The target was a bacterial sporulation protein.

Target sequence: MDRRPCITEIYDLLYRLGVTANYTGFFHAACAVSLCAEQPDRLLLVTKWLYPEVAKQYNTNWKAVERNLRTVGCIIWRENRPLLEQLARRSLDRRPCTAQLLAILSAGLLSPLGAAG

Starting minibinder sequence: MSEERAERRLREIRRIARQIARETPGLSASEINRLIFEALIEVPGDGDDDEEVSEERARRLLRKLRRVRRALRAQ

Co-folded model of the target and the binder:
């Protein structure tokens, strides 16, 4: 299996996007990105294949994870939309839904196809 | 949506990802994952994330991945 982003790389990205560890969603988002880097198809059914595993790690429920990740998306949209658009490699007309947000973050932590290889 | 339908979609996505790897020598697993994430970025969600991820979204994603596979074969 190829190298995945380490947790500290994910934390650094979240800080640059304006999310700090004061928010419980910071840790939920980092965990979600780590799981998605391992298995991107979790993003097809986040309420069944992603949020429950994040919730298990943090002794909570998947609806709380969903709410916290939505808040993270709102913070990023407010604090650093330009960096989010750089990671997405496109302009964004509206705040992405949580699945799109997680795909953008995960893609931004991987080498682009055809760049560094 | 039943868990069985979701598992079927996951298996199909994994199958397509393996085909891309076999048919495009030189692509790493990270590069294949990047292609999957880019397809997910381009397929809008069904509003807020909830338990009812639509079959429509899954079908759109699969069509996008098949198109990516075809484009890579043409190179």
């Amino acid at each position: 299996m190829d190298r995945r982003p380490c947790i500290t790389e994910i934390y650094d990205l979240l800080y640059r996007l304006g999310v700090t560890a004061n928010y419980t969603g910071f840790f939920h988002a980092a965990c979600a990105v780590s799981l998605c880097a391992e298995q991107p198809d979790r993003l097809l059914l986040v309420t069944k294949w992603l949020y429950p595993e994040v919730a298990k790690q943090y002794n909570t429920n998947w609806k709380a994870v969903e709410r916290n990740l939505r808040t993270v998306g709102c913070i990023i949209w407010r604090e650093n939309r330009p960096l989010l658009e750089q990671l997405a490699r496109r302009s964004l007309d509206r705040r992405p839904c949580t699945a799109q947000l997680l795909a953008i973050l995960s893609a931004g932590l991987l080498s682009p196809l055809g760049a560094a290889g | 949506m039943s868990e069985e339908r979701a598992e079927r979609r996951l298996r199909e996505i994994r199958r397509i990802a393996r085909q891309i790897a076999r048919e495009t020598p030189g692509l790493s697993a990270s590069e294949i994952n990047r292609l999957i994430f880019e397809a997910l970025i381009e397929v809008p969600g069904d509003g807020d994330d909830d338990e009812e991820v639509s079959e429509e979204r899954a079908r759109r994603l699969l069509r996008k991945l098949r198109r990516v596979r075809r484009a890579l074969r043409a190179q």

All structures were predicted, and every binding outcome was computed from their interfaces rather than measured.

## Trial 1: V53P

The mutation V53P replaced a binder loop valine that rested against target L45. It was predicted to be harmless but brought no gain, so the starting design was retained. Proline only grazed L45, binder R11 gained contact with target W49, and binder S30 lost a hydrogen bond to target D2. These changes may have offset one another.

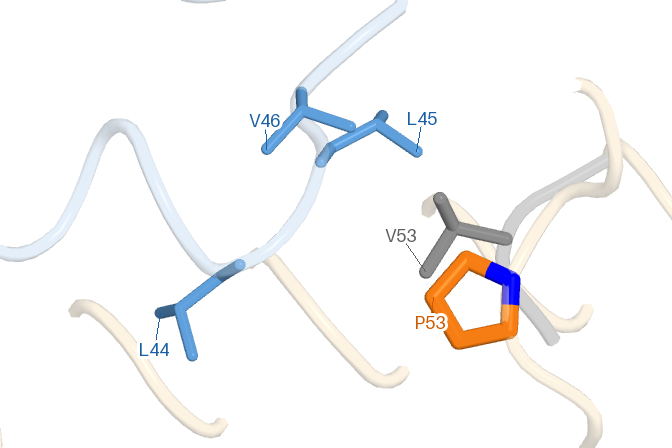
V53P near target L44, L45 and V46, with the old side chain in gray, the new one in orange and target residues in blue. Only one of the repeated predictions is pictured each time, with dashes for its possible hydrogen bonds; a bond that most other predictions lack is treated as absent in the text.

## Trial 2: P44L

In the binder's second helix, P44L replaced a proline that only brushed target Q100. Predicted binding was far stronger, and this variant became the best design so far. Leucine packed against target A99 and Q100. Elsewhere, binder E3 formed a salt bridge with target K48 and binder S30 hydrogen-bonded to the backbone of target R3, while binder I13 lost its packing against target L44. Leucine probably helped by covering more surface and suiting a helix better than proline.

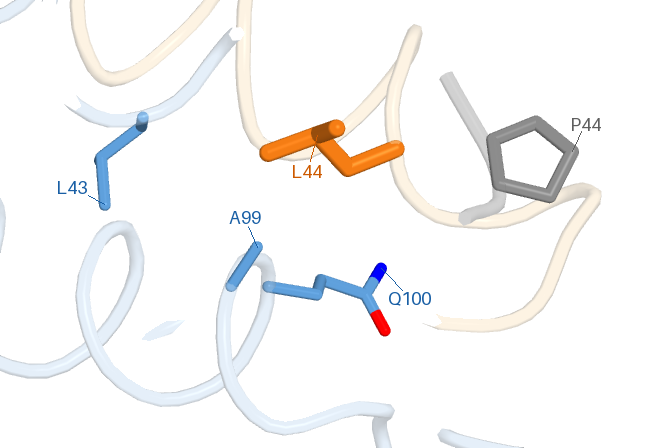
P44L beside target L43, A99 and Q100.

## Trial 3: E51D

E51D shortened an acidic binder loop residue in marginal contact with target L45 and T47. The variant scored level with the best design so far and was set aside. The aspartate lay near target E66, a pairing of like charges that a flexible loop may have been able to tolerate.

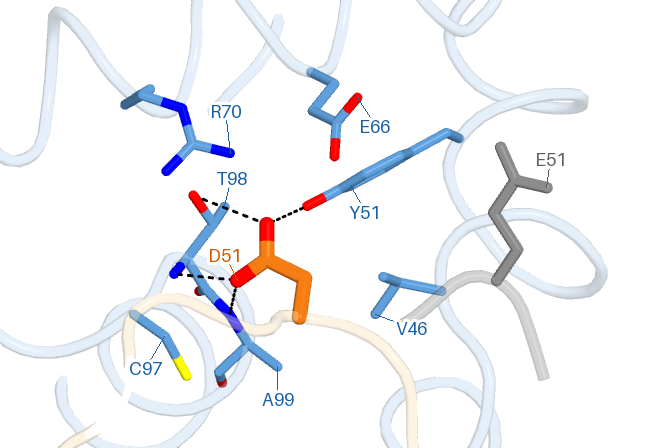
E51D, with the old binder superimposed on the new pose, near target residues including E66 and R70.

## Trial 4: A29H

Binder A29, early in the second helix, scarcely reached target D2. The mutation A29H left predicted binding essentially unchanged and was not kept. Histidine made no more of that contact than alanine had, suggesting that its extra bulk went unused, and binder L10 lost its packing against target L44.

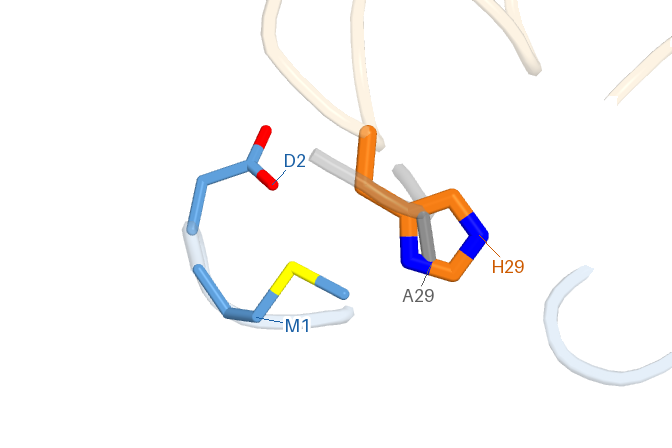
A29H next to target M1 and D2.

## Trial 5: L44F

L44F put an aromatic ring in place of the binder leucine lying against target A99 and Q100. There was neither a predicted gain nor a loss, and leucine stayed. Phenylalanine kept both contacts and added target C97. In the binder's first helix, I13 regained packing while E3, L10 and R14 each lost some. Either hydrophobic side chain appeared adequate for this patch.

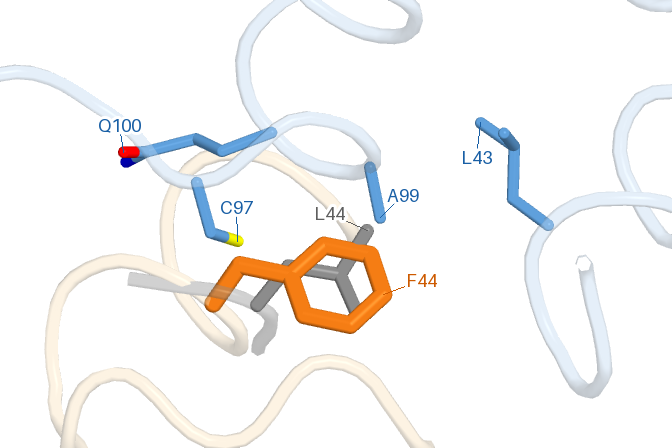
L44F among target L43, C97, A99 and Q100.

## Trial 6: N33W

Binder N33, in the second helix, hydrogen-bonded to the backbone of target A37 and lay against target P40. N33W was predicted to be harmful and was rejected. Tryptophan preserved the P40 contact but not the hydrogen bond, and the binder shifted on the target, with its R14, S30 and R34 each losing an interaction. The site seemed to suit a small polar side chain that could approach the target backbone closely.

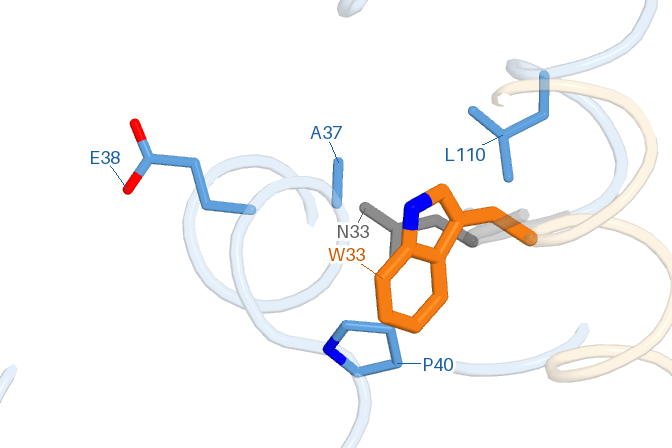
N33W with target A37, E38, P40 and L110.

## Trial 7: G45Q

G45Q added a side chain to a binder loop glycine that lightly touched target Q100. The mutation was predicted to be harmless, without benefit, and was not carried forward. Glutamine hydrogen-bonded to target R90, binder D46 made a backbone hydrogen bond with target R94, and binder D49 paired with target R70. Such polar contacts may have gained little in competition with water, and binder R34 also lost packing against target A107.

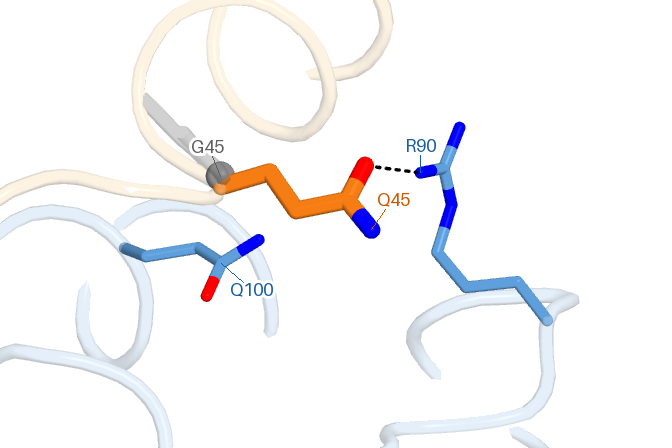
G45Q beside target R90 and Q100.

## Trial 8: V53P

V53P was next made in the binder carrying P44L, where the loop valine rested on target L44. It scored below the best design so far and was dropped. Proline packed against both target L44 and L45, so the contacts did not explain the loss. Its rigid backbone may have been harder to accommodate here than in the starting design.

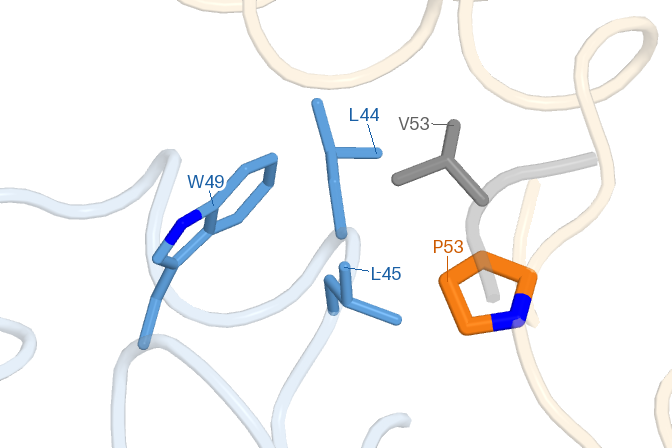
V53P near target L44, L45 and W49.

## Trial 9: L10E, D46I and D49E

This trial combined L10E in the binder's first helix with D46I and D49E in its loop. The leucine had packed against target D41, L44 and W49, whereas the aspartates only skimmed target R94 and C97, respectively. The result was a large predicted loss, and none of the mutations was kept.

Binder E10 still touched target W49 but brought a negative charge against target D41. Neither new loop residue held a steady contact, and binder S30 and N33 lost hydrogen bonds to the target backbone. Repulsion from D41 was a plausible cause, although the mutations were not separated.

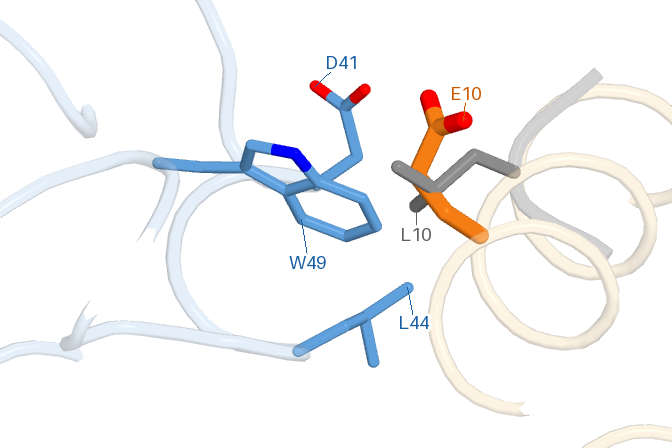
L10E with target D41, L44 and W49.

## Trial 10: F37L

Binder F37 projected from the second helix into a largely hydrophobic patch formed by target C36, A37, P40, L43, A103, S106, A107 and L110. The F37L variant scored far above the best design so far and replaced it.

Leucine touched only target P40, A103, S106 and A107. However, binder N33 gained a hydrogen bond to the backbone of target E38, binder E42 a salt bridge with target R90, and binder L10 contact with target L45, while binder E3, R14 and R34 each gave up an interaction. The smaller side chain may have let the helix seat more comfortably, with fit mattering more than the extent of contact.

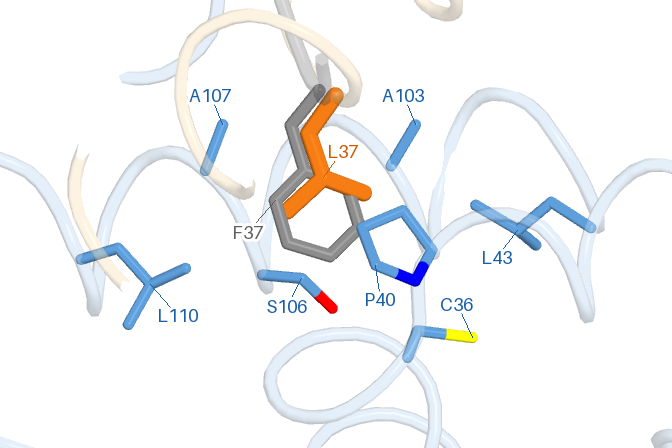
F37L among target residues including P40, A103, S106 and A107.

## Trial 11: E52Y

E52Y replaced a binder loop glutamate that hydrogen-bonded to target T47. Predicted binding was weaker, so glutamate was retained. Tyrosine lay against target L45 instead, and binder D49 lost a salt bridge with target R95, although binder E7 gained one with target K48. The new contacts apparently did not compensate for the loop's lost polar interactions.

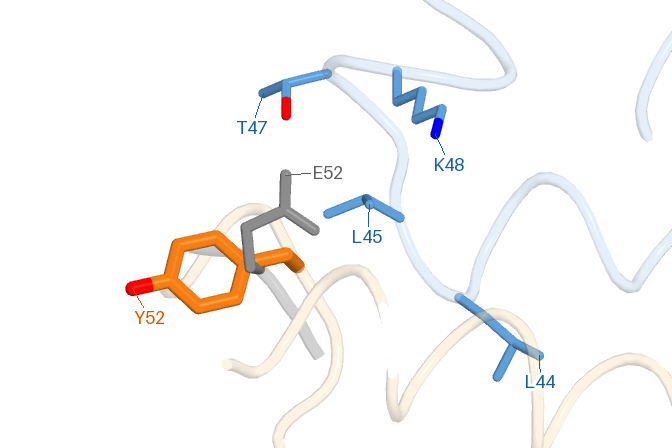
E52Y near target L44, L45, T47 and K48.

## Trial 12: R34M

Binder R34, in the second helix, lay along target L110, S111 and P112, close to the like charge of target R89. The mutation R34M was predicted to be very harmful and was discarded. Methionine kept the contacts with L110 and S111 but not P112, and the salt bridge between binder E42 and target R90 disappeared. Arginine's reach and polar tip were probably worth more than any relief from repulsion.

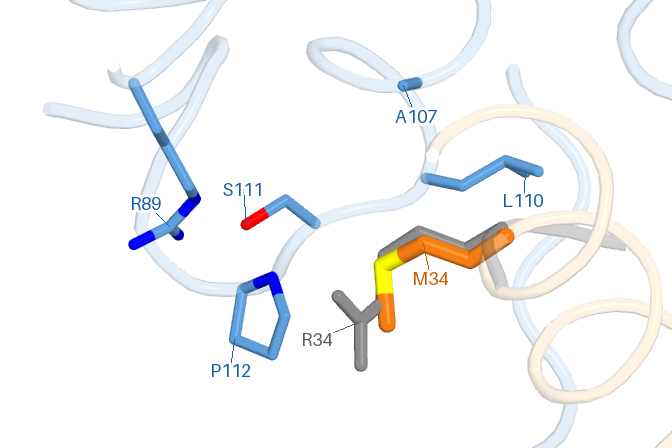
R34M with target R89, A107, L110, S111 and P112.

## Trial 13: L10D, I13Y and S30T

L10D and I13Y in the binder's first helix were combined with S30T in its second. The leucine had contacted target D41, L44 and L45, the isoleucine had grazed target L44, and the serine had hydrogen-bonded to target D2 and R3. Predicted binding was far weaker, and the set was rejected.

Aspartate lost the leucine's packing and sat near the like charge of target D41, which tyrosine also touched. Threonine exchanged the serine's hydrogen bonds for contact with target L110. As in trial 9, an acid at binder position 10 was suspect, but the other mutations could have contributed.

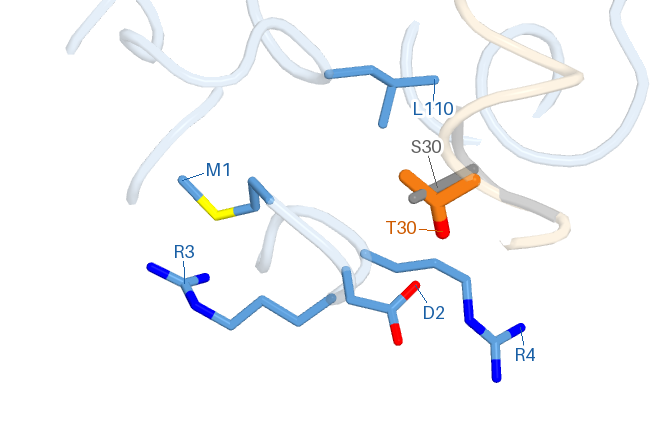
S30T beside target M1, D2, R3, R4 and L110.

## Trial 14: L10A

L10A, made alone, trimmed the same binder leucine that touched target D41, L44 and L45. It gave a predicted gain and was carried forward. Alanine packed against target D41 and W49, binder A6 and E7 also met W49, and binder E3 reached target L45. A small, neutral residue probably let the first helix settle against this surface without the repulsion expected from glutamate or aspartate.

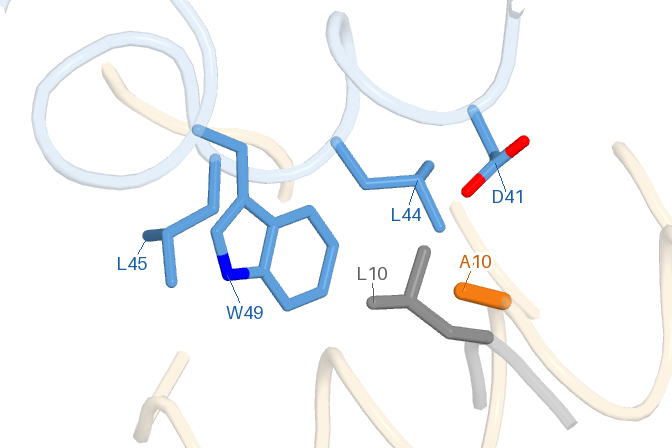
L10A with target D41, L44, L45 and W49.

## Trial 15: E31V

E31V changed a glutamate in the binder's second helix that had no lasting contact with the target. The variant scored about even with the best design so far and was not adopted. Valine touched target S111 and L113, and binder L27 also reached L113. Binder R34 traded its S111 contact for hydrogen bonds to the backbone of target A107 and L110. Extra packing near the target's possibly mobile chain end seemed to add little.

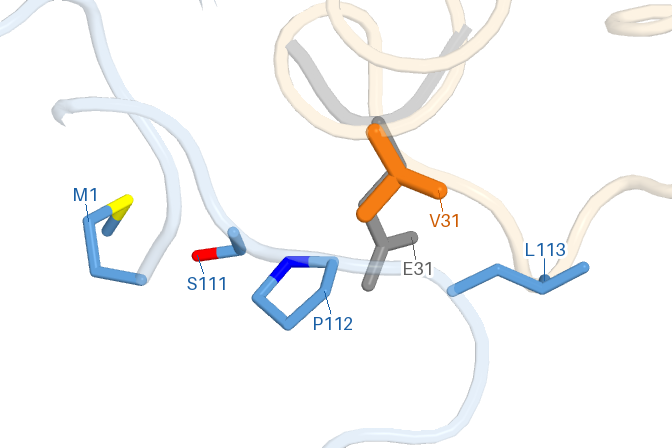
E31V near target M1, S111, P112 and L113.

## Trial 16: R9Y, E42D and G47M

R9Y, E42D and G47M altered the binder's first helix, second helix and following loop, respectively. The arginine had hardly touched target L44, the glutamate had packed and formed a salt bridge with target R90, and the glycine had no stable partner. Together the mutations were predicted to be helpful, and all were kept.

Tyrosine remained marginal, while aspartate preserved the salt bridge. Methionine packed against target C97 and made a backbone hydrogen bond with target R94, which also paired with binder D48. Binder E3 exchanged its salt bridge with target K48 for packing and a hydrogen bond with target W49. Firmer anchoring of the loop was a possible explanation, but no single mutation could be credited.

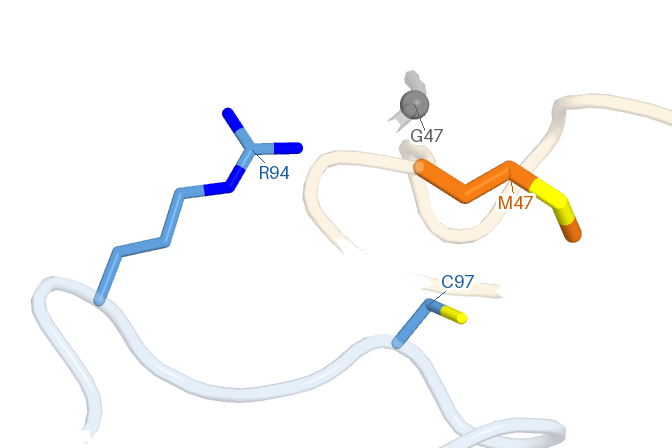
G47M beside target R94 and C97.

## Trial 17: I41M

Binder I41, in the second helix, sat against target R90, A103 and I104 and made a backbone hydrogen bond with target Q100. I41M made no appreciable difference to predicted binding, so isoleucine remained. Methionine reproduced these interactions and also reached target A88, suggesting that isoleucine already filled the useful space.

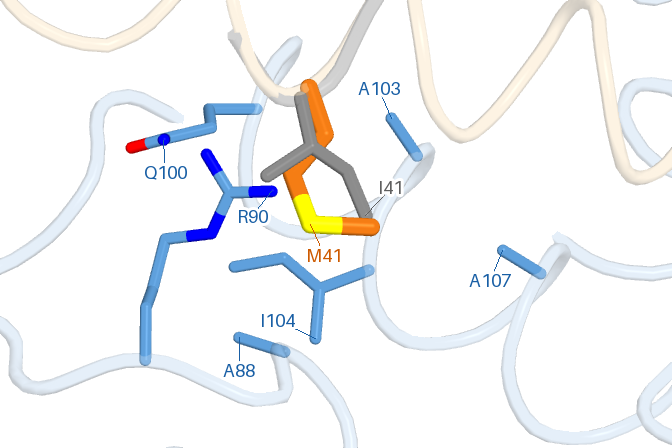
I41M among target A88, R90, Q100, A103, I104 and A107.

## The resulting design

The best design overall came from trial 16 and carried R9Y, L10A, F37L, E42D, P44L and G47M. It scored far above the starting design, and its interface was predicted with confidence.

Final sequence: MSEERAERYAREIRRIARQIARETPGLSASEINRLILEALIDVLGDMDDDEEVSEERARRLLRKLRRVRRALRAQ

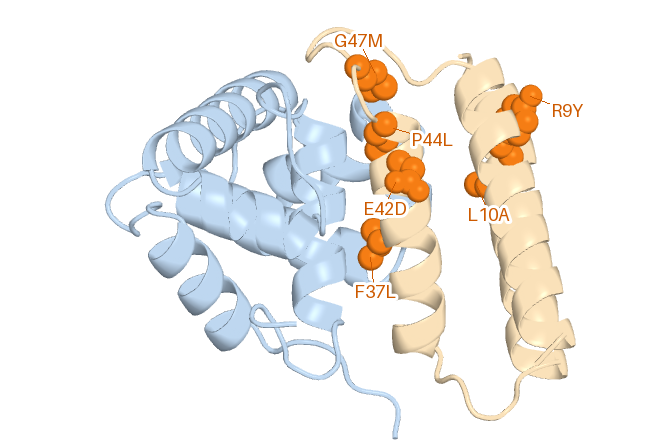
The final complex, with the target in pale blue, the binder in pale orange and side chains that differ from the start as orange spheres.

The predictions favored a binder whose second helix presented well-fitted hydrophobic side chains: leucine rather than phenylalanine at position 37, isoleucine or methionine at 41, and leucine or phenylalanine rather than proline at 44. With binder I36 and L40, these covered target P40, L43 and the helical face from A99 to A107. Around this core, the favored binder had small polar residues at 30 and 33 bonding to the target backbone, arginine at 34, and acids at 38, 42, 48 and 49 facing target arginines. Its first helix fared best with alanine at 10, against target D41 and W49.

The predictions argued against tryptophan at binder position 33, methionine at 34, tyrosine at 52 and, depending on the background, proline at 53. Acids at binder position 10 also appeared unfavorable, although they were tested only alongside other mutations. Added contacts at the periphery often brought no predicted gain, whereas suitable side-chain size and shape at binder positions 10, 37 and 44 did.